Engineer: The target is a LysM peptidoglycan-binding domain-containing protein from Salinibacter, possibly just one domain of it: MSQRLADASVAARAKQALARHRTLRRFDFSPSAVRGRLVLRGDVDTREQYREAERVAAALDAVRAVTNEVTVDGRPVTSADPSSAGTAYHTVRRGDTLSEIARRYGVSVQQLRRLNDQTSSLQPGERIRVR

The starting design is a minibinder of 94 residues: MEEVFNEFVREITSVKSFDEAMEVVAKTIEKVFKAIEEIKNKKERKELRRRLEKTKYMHDNVNTYSEGLSPEETLVEVVKQVFAIMIEVEAELN

In silico complex, binder last:
Amino acid sequence: MSQRLADASVAARAKQALARHRTLRRFDFSPSAVRGRLVLRGDVDTREQYREAERVAAALDAVRAVTNEVTVDGRPVTSADPSSAGTAYHTVRRGDTLSEIARRYGVSVQQLRRLNDQTSSLQPGERIRVR
Amino acid sequence: MEEVFNEFVREITSVKSFDEAMEVVAKTIEKVFKAIEEIKNKKERKELRRRLEKTKYMHDNVNTYSEGLSPEETLVEVVKQVFAIMIEVEAELN
Repeated sequence: MSQRLADASVAARAKQALARHRTLRRFDFSPSAVRGRLVLRGDVDTREQYREAERVAAALDAVRAVTNEVTVDGRPVTSADPSSAGTAYHTVRRGDTLSEIARRYGVSVQQLRRLNDQTSSLQPGERIRVR
Repeated sequence: MEEVFNEFVREITSVKSFDEAMEVVAKTIEKVFKAIEEIKNKKERKELRRRLEKTKYMHDNVNTYSEGLSPEETLVEVVKQVFAIMIEVEAELN
């Protein structure tokens, strides 16, 4: 019961933050959480709004990861989608290297360093920019 | 309404028993009923009151509420509904 109450509270915090957001408040998001891992669902008009919803949810203290399942104009967003080519982040896991992350996201290690101010470290739980 | 939401989060994540959780939820439901009465839009006020009345019925009848859930599972569902209603009440008061 305690874990499920905590999960309900995390999901509620995410929904509250989205409902208070100036440009996202008009959308009906359906966040759910399991042990700090948030799945974000809903439908927005633009890919910028898709990315902003993820950023708002990811900024919450109790959220350790966001799986963004929000659709844009009723369609799923994929990593190959050109409009998803804006800013993207990767949450570092134990054992990640810049080379593996670069390969995964289709960018060079040099590009990863530029995006992360060349002082980026790979601490587990850290978010690094990959696009 | 933000203060009620934040207090509820702190209280409900700190409960140590089912009975304590039941008390926290009951107290919060009464605060939300009072906030609903301040909503100016009559249609939304009436709808949110109706929803919270159903949620209160679930809370008051956790042991006999027949949707295939245990009393603990029913209380978790009540908590989720209270959160959802609080967010909508805040939107209507702003």

Where do the two meet?

Analyst: The complexes are computed models, so every structure and binding outcome here is a prediction, not a measurement. The site is a helical stretch of the target from Arg4 to Arg20, plus Met1 in a loop. Small side chains, Ala8, Ser9 and Ala12, occupy its middle, with Leu5, Gln16 and the positively charged Arg4, Arg13, Lys15 and Arg20 around them.

The binder faces it with Glu2, Phe5, Asn6, Val9 and Ile12 from helix 1, Phe18 from helix 2, and Glu72, Glu73, Val76, Val79, Lys80, Phe83, Ile87 and Glu90 from helix 4.

Engineer: With the starting design as the running best, what does F5Y in the binder's helix 1 do?

Analyst: Predicted affinity decreases sharply. Binder Phe5 lies against target Ala12, Arg13 and Gln16, whereas the tyrosine variant cannot be placed reliably on the target. Tyrosine adds only a hydroxyl, so the ring may occupy a spot that accommodates a polar tip poorly.

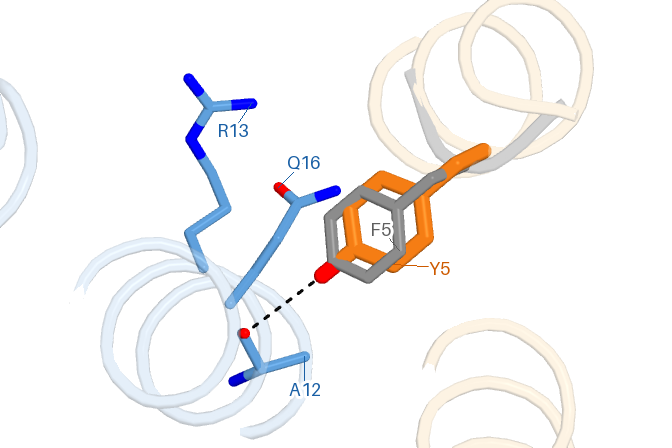
F5Y is shown with the old side chain in gray, the new one in orange, and target Ala12, Arg13 and Gln16 in blue. Here and below, any dashes link polar atoms that lie close in one sampled model; a bond that most other predictions lack is treated as absent in the text.

Engineer: What about leucine at the same position, F5L?

Analyst: That is predicted to weaken binding. Binder Leu5 still touches target Gln16 but no longer reaches Ala12 or Arg13. Elsewhere, target Ala8 loses its contact with binder Lys80 and gains one with binder Phe83. Leucine is hydrophobic too, but it seems to cover less of this surface than a broad, flat ring does.

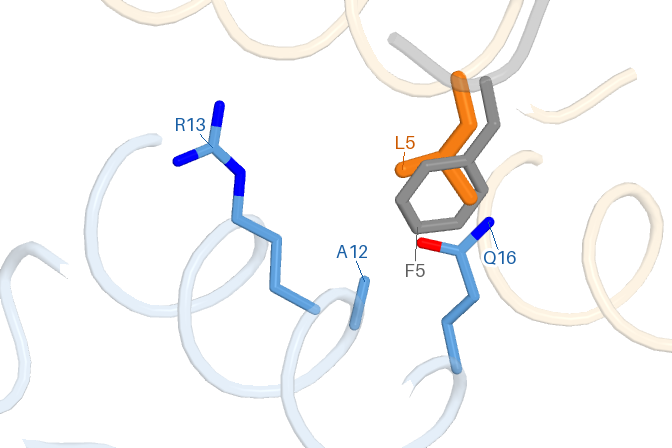
F5L is shown beside target Ala12, Arg13 and Gln16.

Engineer: How does the variant combining N6D in helix 1 with E73D in helix 4 fare?

Analyst: Predicted affinity increases, and both edits enter the running best. Binder Asn6 forms a hydrogen bond with target Arg13, and Asp6, similar in size but negatively charged, forms a salt bridge instead. Binder position 73 keeps its salt bridge to target Arg4 with a shorter side chain. The new charge pair is a plausible source of the gain, but the edits arrive together, so neither can take the credit alone.

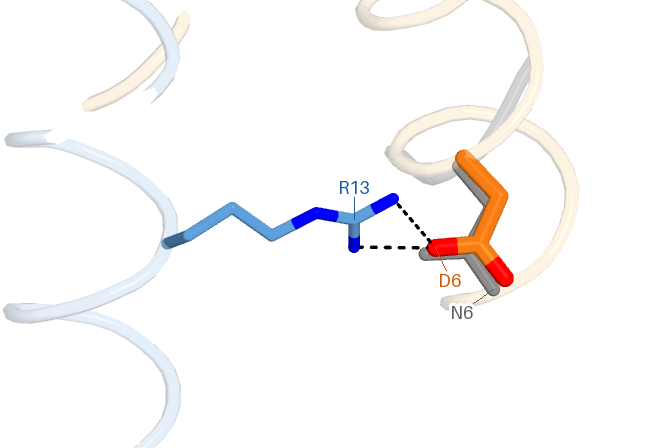
N6D is shown with target Arg13.

Engineer: And E90A, near the end of helix 4?

Analyst: Predicted affinity is essentially unchanged, and the running best keeps Glu90. That glutamate forms a salt bridge with target Arg20, while alanine makes no lasting contact with the target. The bridge apparently adds little, perhaps because pairing the charges barely repays the cost of taking them partly out of water.

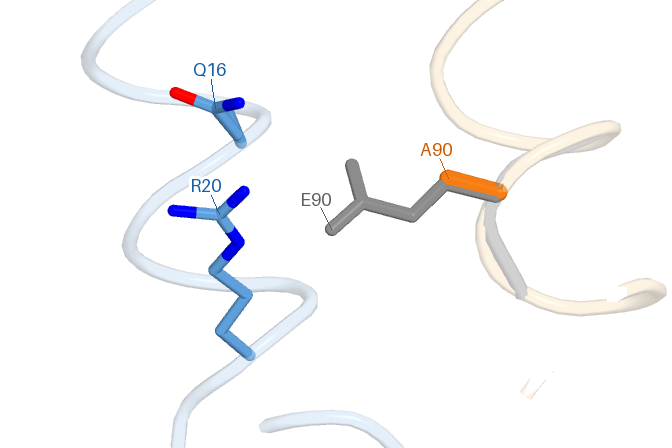
E90A is shown near target Gln16 and Arg20.

Engineer: What happens with Y65A, in a binder loop?

Analyst: Predicted binding stays about the same, and the edit is not carried forward. Neither tyrosine nor alanine makes a stable contact with the target from here, which fits the lack of effect from removing such a large side chain.

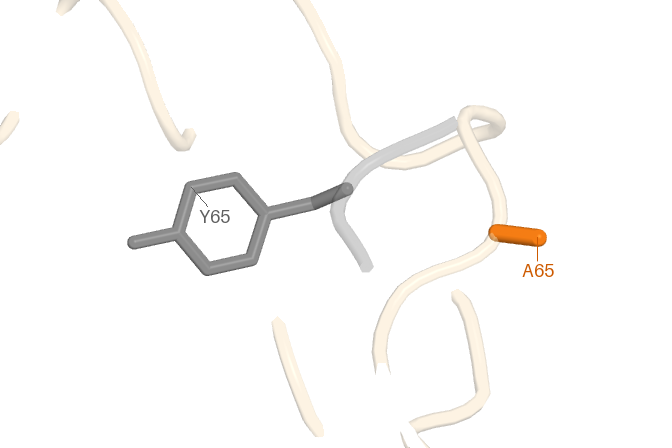
Y65A is shown with the old binder laid onto the new pose and no target residue close enough to draw.

Engineer: Suppose F5Y comes together with E72D in helix 4.

Analyst: The pair is predicted to weaken binding greatly. Binder Tyr5 rests against target Ala12 and Gln16 and hydrogen-bonds to the Ala12 backbone, but lacks phenylalanine's packing against Arg13. In the running best, binder Glu72 touches target Met1, hydrogen-bonds to its backbone and forms a salt bridge with target Arg4. The shorter Asp72 retains only the packing against Met1. Both positions give something up, so either could contribute.

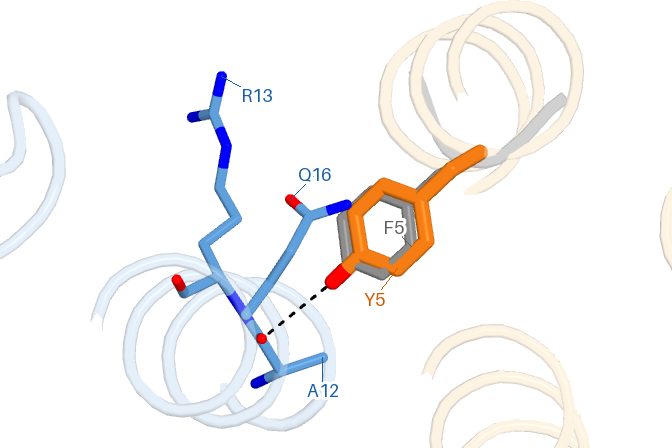
F5Y is shown among target Ala12, Arg13 and Gln16.

Engineer: What about F5L paired with F83E in helix 4?

Analyst: Predicted affinity decreases steeply. Binder Phe83 normally covers target Ser9 and Ala12, and binder Phe5 also meets Ala12. With both rings gone, the model gives no trustworthy arrangement of the complex. F5L is already unfavorable alone, and a charge facing these small, uncharged target residues probably adds to the harm.

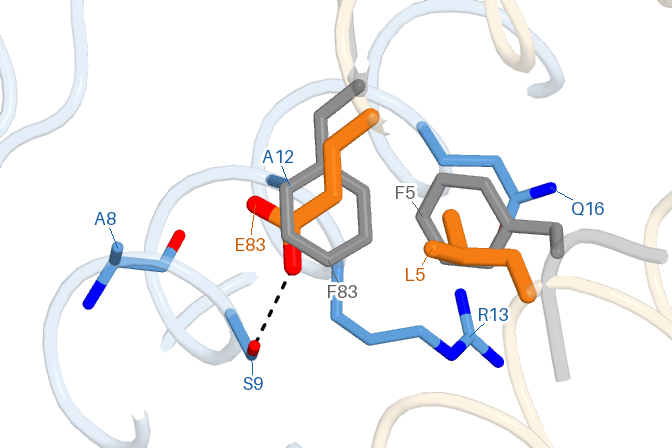
F83E and F5L are shown with target Ala8, Ser9, Ala12, Arg13 and Gln16.

Engineer: How about A21V in helix 2 along with F83Y?

Analyst: There is no appreciable change in predicted affinity, so neither edit is kept. Binder Val21 settles against target Met1 and Leu5, which alanine only grazes. Binder Tyr83 preserves the ring's contacts with target Ser9 and Ala12 and adds a hydrogen bond to Ser9. Meanwhile, binder Ile12 loses its contact with target Leu5. The gains and the loss may cancel, or each may simply be small.

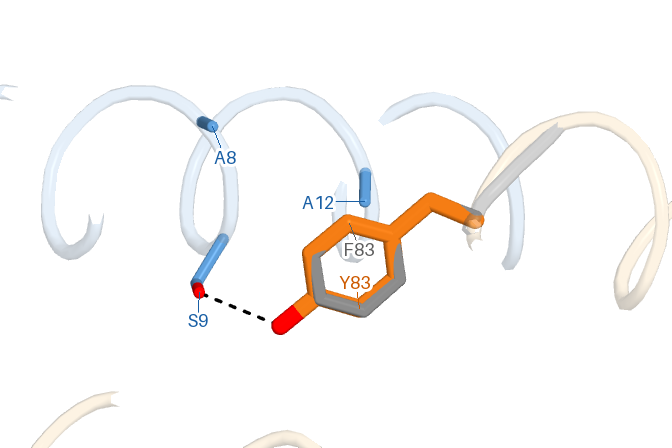
F83Y is shown beside target Ala8, Ser9 and Ala12.

Engineer: And F5Y with D73E, which restores the binder's original glutamate?

Analyst: This variant is predicted to bind far more weakly. In the running best, binder Phe5 sits on target Ala12, Arg13 and Gln16, and binder Asp73 pairs with target Arg4. The variant's placement is too uncertain to say what replaces those contacts. F5Y is the likelier cause, given its effect on the starting design, though D73E may play a part.

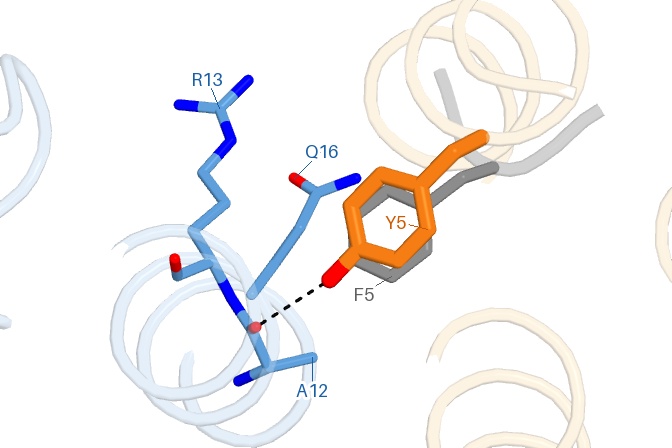
F5Y is shown next to target Ala12, Arg13 and Gln16.

Engineer: What does a larger side chain in helix 4 do, as in V76F?

Analyst: Predicted affinity decreases. Binder Val76 leans on target Arg4, and phenylalanine reaches both Arg4 and Ala8, but binder Lys80 loses its own contact with target Ala8. The ring may be crowding a neighbor out of place, so its longer reach need not mean a closer fit.

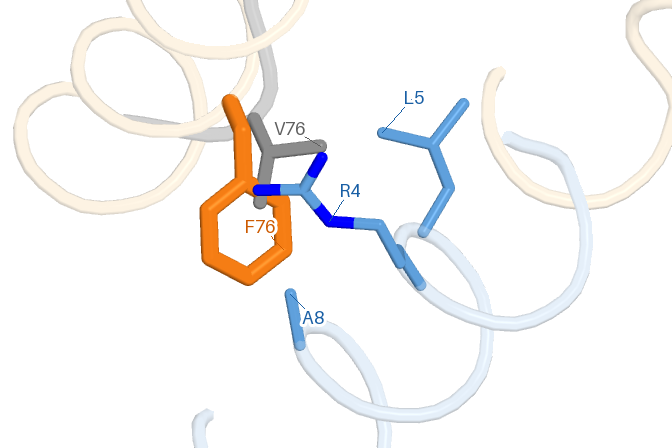
V76F is shown with target Arg4, Leu5 and Ala8.

Engineer: What comes of F5T together with V76Y?

Analyst: A large decrease in predicted affinity. No dependable pose emerges, so the new contacts are unknown. Threonine is probably too small and polar to replace binder Phe5 over target Ala12, Arg13 and Gln16, and tyrosine may be too bulky where binder Val76 meets target Arg4. Their shares of the loss cannot be separated.

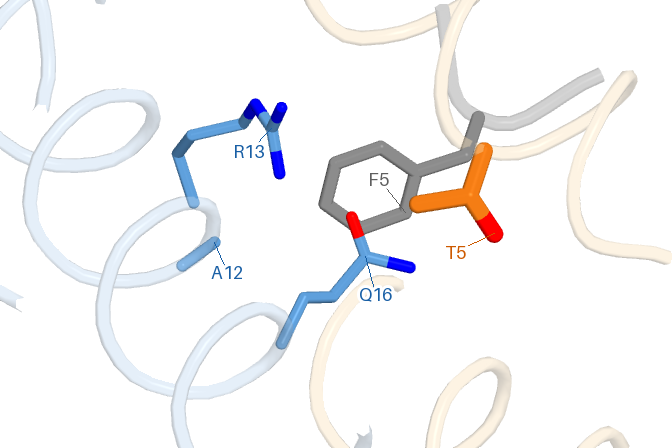
F5T is shown beside target Ala12, Arg13 and Gln16.

Engineer: E90D keeps the binder's charge and shortens the side chain. How does it compare?

Analyst: Predicted affinity holds about level, and the running best stays as it is. Binder Asp90 forms a salt bridge with target Arg20, as glutamate does. Taken with the alanine variant, this suggests that neither the reach nor the charge of this position matters much.

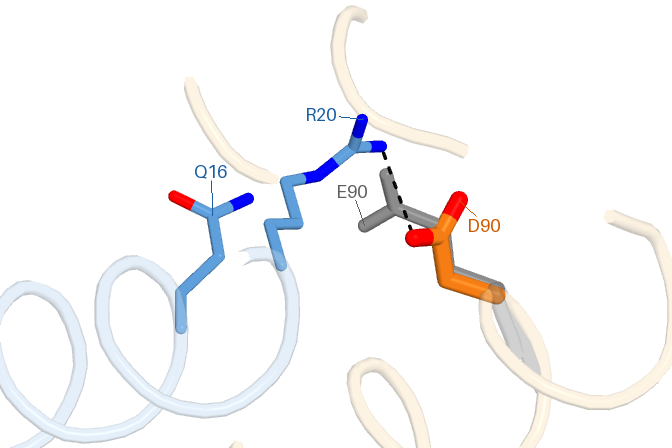
E90D is shown near target Gln16 and Arg20.

Engineer: And F83N on its own?

Analyst: It is predicted to weaken binding severely. Binder Asn83 still touches target Ser9 and Ala12 and adds a hydrogen bond to Ser9. Other contacts appear too: binder Glu2 forms a salt bridge with target Arg13, binder Val9 meets target Ser9, and binder Val76 meets target Leu5. These contacts do not explain the loss. One inference is that a small polar amide cannot replace the nonpolar surface that a ring buries.

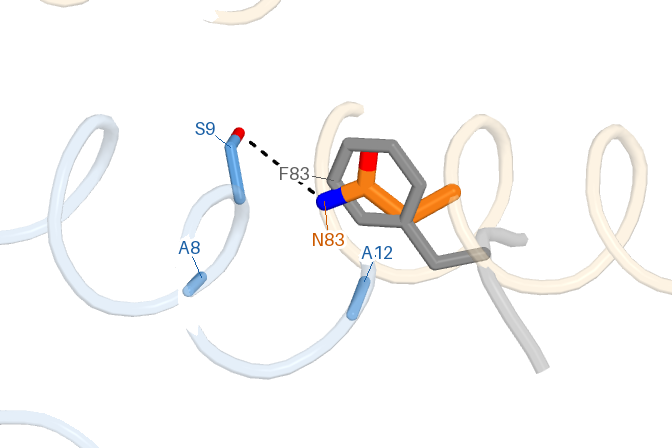
F83N is shown with target Ala8, Ser9 and Ala12.

Engineer: What about an acidic side chain in helix 1, with F5E?

Analyst: Predicted affinity decreases greatly. Binder Glu5 forms salt bridges with target Arg13 and Arg20 and lies against Arg13 and Gln16, but leaves Ala12, and the binder shifts on the target. Binder Glu2 gains a bridge to target Arg13, while binder Val9 and Leu75 pick up target Ser9 and Leu5, respectively. However, binder Val76, Lys80 and Phe83 lose their respective contacts with target Arg4, Ala8 and Ser9. The added charge pairs seem a poor substitute for the ring and the original packing of helix 4.

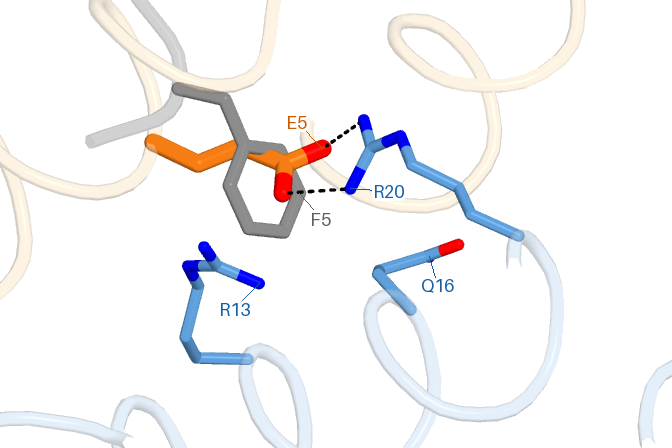
F5E is shown with target Arg13, Gln16 and Arg20, with the old binder laid onto the new pose.

Engineer: How does F5Y behave alone, now that the running best contains Asp6 and Asp73?

Analyst: Binding is again predicted to be much weaker. Binder Tyr5 hydrogen-bonds to the backbone of target Ala12 and Arg13 and contacts Ala12 and Gln16, but phenylalanine's packing against Arg13 is gone. Making room for the hydroxyl may pull the ring from its preferred position. Whatever the mechanism, this edit needs no partner to cause a large loss.

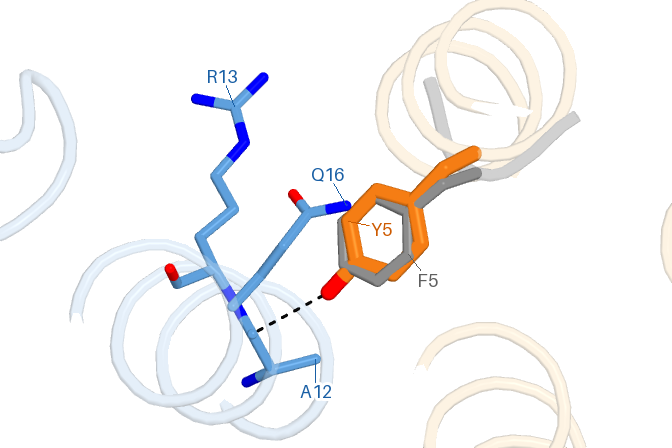
F5Y is shown alongside target Ala12, Arg13 and Gln16.

Engineer: What does E2G do, at the start of helix 1?

Analyst: It is predicted to strengthen binding, and this variant becomes the running best. Binder Glu2 lies against target Arg20 and forms a salt bridge with it, whereas glycine only brushes that residue. The contacts therefore do not account for the gain. Possibly holding a long, flexible side chain at the helix end costs more than the bridge returns, or glycine lets that end relax.

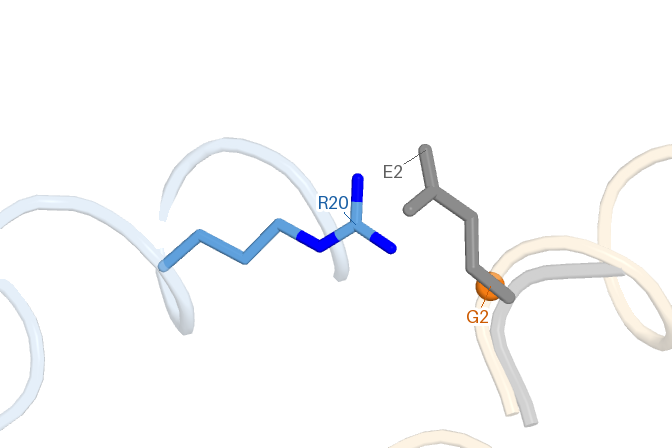
E2G is shown with target Arg20.

Engineer: From there, what about F83L with E90D?

Analyst: Predicted affinity decreases. Binder Leu83 touches target Ala8 and Ala12, where phenylalanine covers Ser9 and Ala12. Binder Asp90 maintains the bridge to target Arg20, and binder Ile87 gains a contact with target Ala12. Since E90D alone makes little difference in the previous running best, F83L is the probable cause. A nonpolar side chain without a ring seems only a partial replacement here.

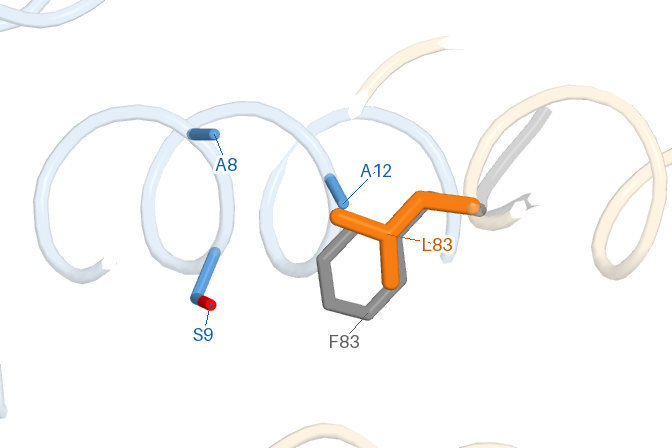
F83L is shown beside target Ala8, Ser9 and Ala12.

Engineer: And V79Y, also in helix 4?

Analyst: That edit is predicted to weaken binding by a wide margin. Binder Val79 sits against target Leu5. Tyrosine keeps that contact, extends to target Ala8 and hydrogen-bonds to Ser9, so the contacts alone offer no explanation. A space that suits valine may take a large ring with a polar tip only at the price of strain.

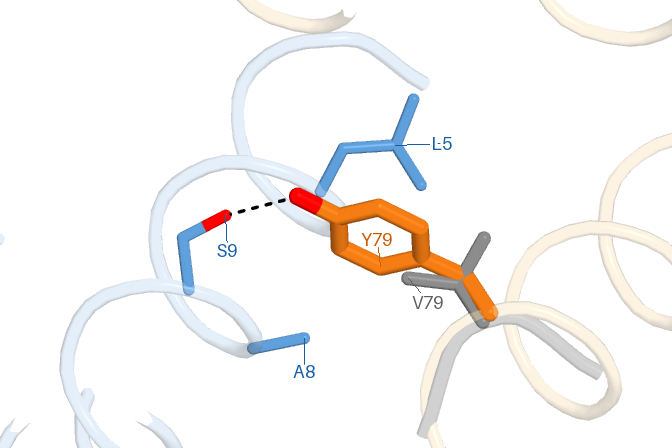
V79Y is shown with target Leu5, Ala8 and Ser9.

Engineer: What is the effect of D6E in helix 1?

Analyst: Predicted affinity is about the same, and the running best keeps Asp6. Both acids form a salt bridge with target Arg13, whose long, flexible side chain can presumably adjust to either length.

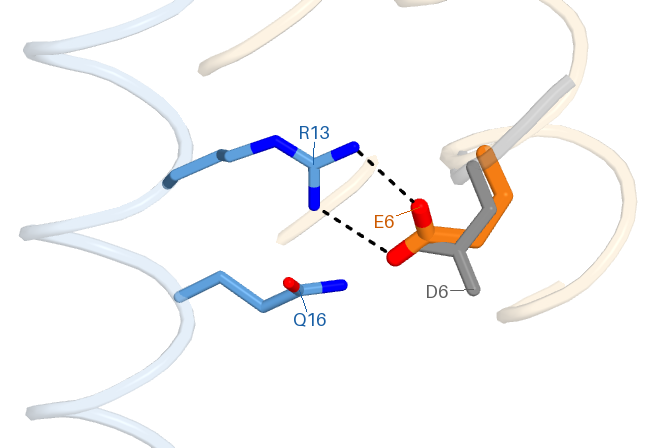
D6E is shown near target Arg13 and Gln16.

Engineer: Which design comes out best overall?

Analyst: The one carrying E2G, N6D and E73D: MGEVFDEFVREITSVKSFDEAMEVVAKTIEKVFKAIEEIKNKKERKELRRRLEKTKYMHDNVNTYSEGLSPEDTLVEVVKQVFAIMIEVEAELN

Its predicted affinity is higher than that of the starting design, and its interface is modelled with confidence.

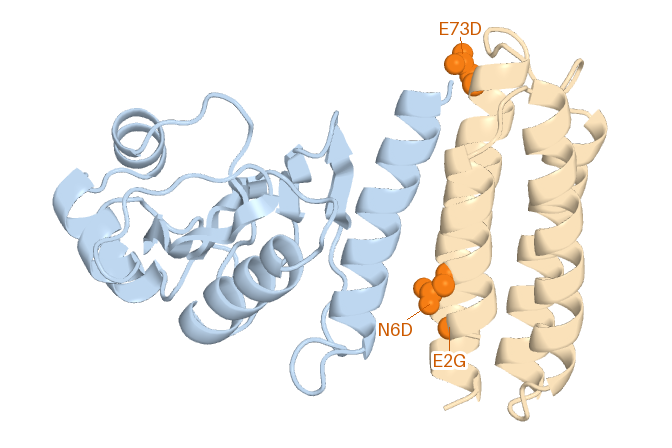
The whole final complex is shown with the target in pale blue, the binder in pale orange and the side chains that differ from the start as orange spheres.

Engineer: So what does this target want from a binder?

Analyst: The predictions favor two aromatic rings around target Ala12. Binder position 5 calls for phenylalanine, spanning target Ala12, Arg13 and Gln16, and even tyrosine is costly there. Binder position 83 favors a ring over target Ser9 and Ala12, with tyrosine tolerated in place of phenylalanine, at least alongside A21V. Toward target Arg4 and Leu5, compact valines at binder positions 76 and 79 do better than the aromatic replacements tried.

They also favor acids facing target Arg13 and Arg4. Binder Asp6 and Asp73 help when introduced together, and glutamate serves about equally at position 6. Salt bridges to target Arg20 appear dispensable, since binder position 90 accepts alanine and position 2 does better with glycine. Binder Val9, Ile12, Phe18, Glu72, Lys80 and Ile87 complete the modelled interface, though no variant tests any of them alone.

The changes to avoid, on these predictions, are trading either ring for a smaller or charged side chain, putting bulky rings in place of the two valines, and giving up well-fitted nonpolar packing for an extra hydrogen bond or salt bridge.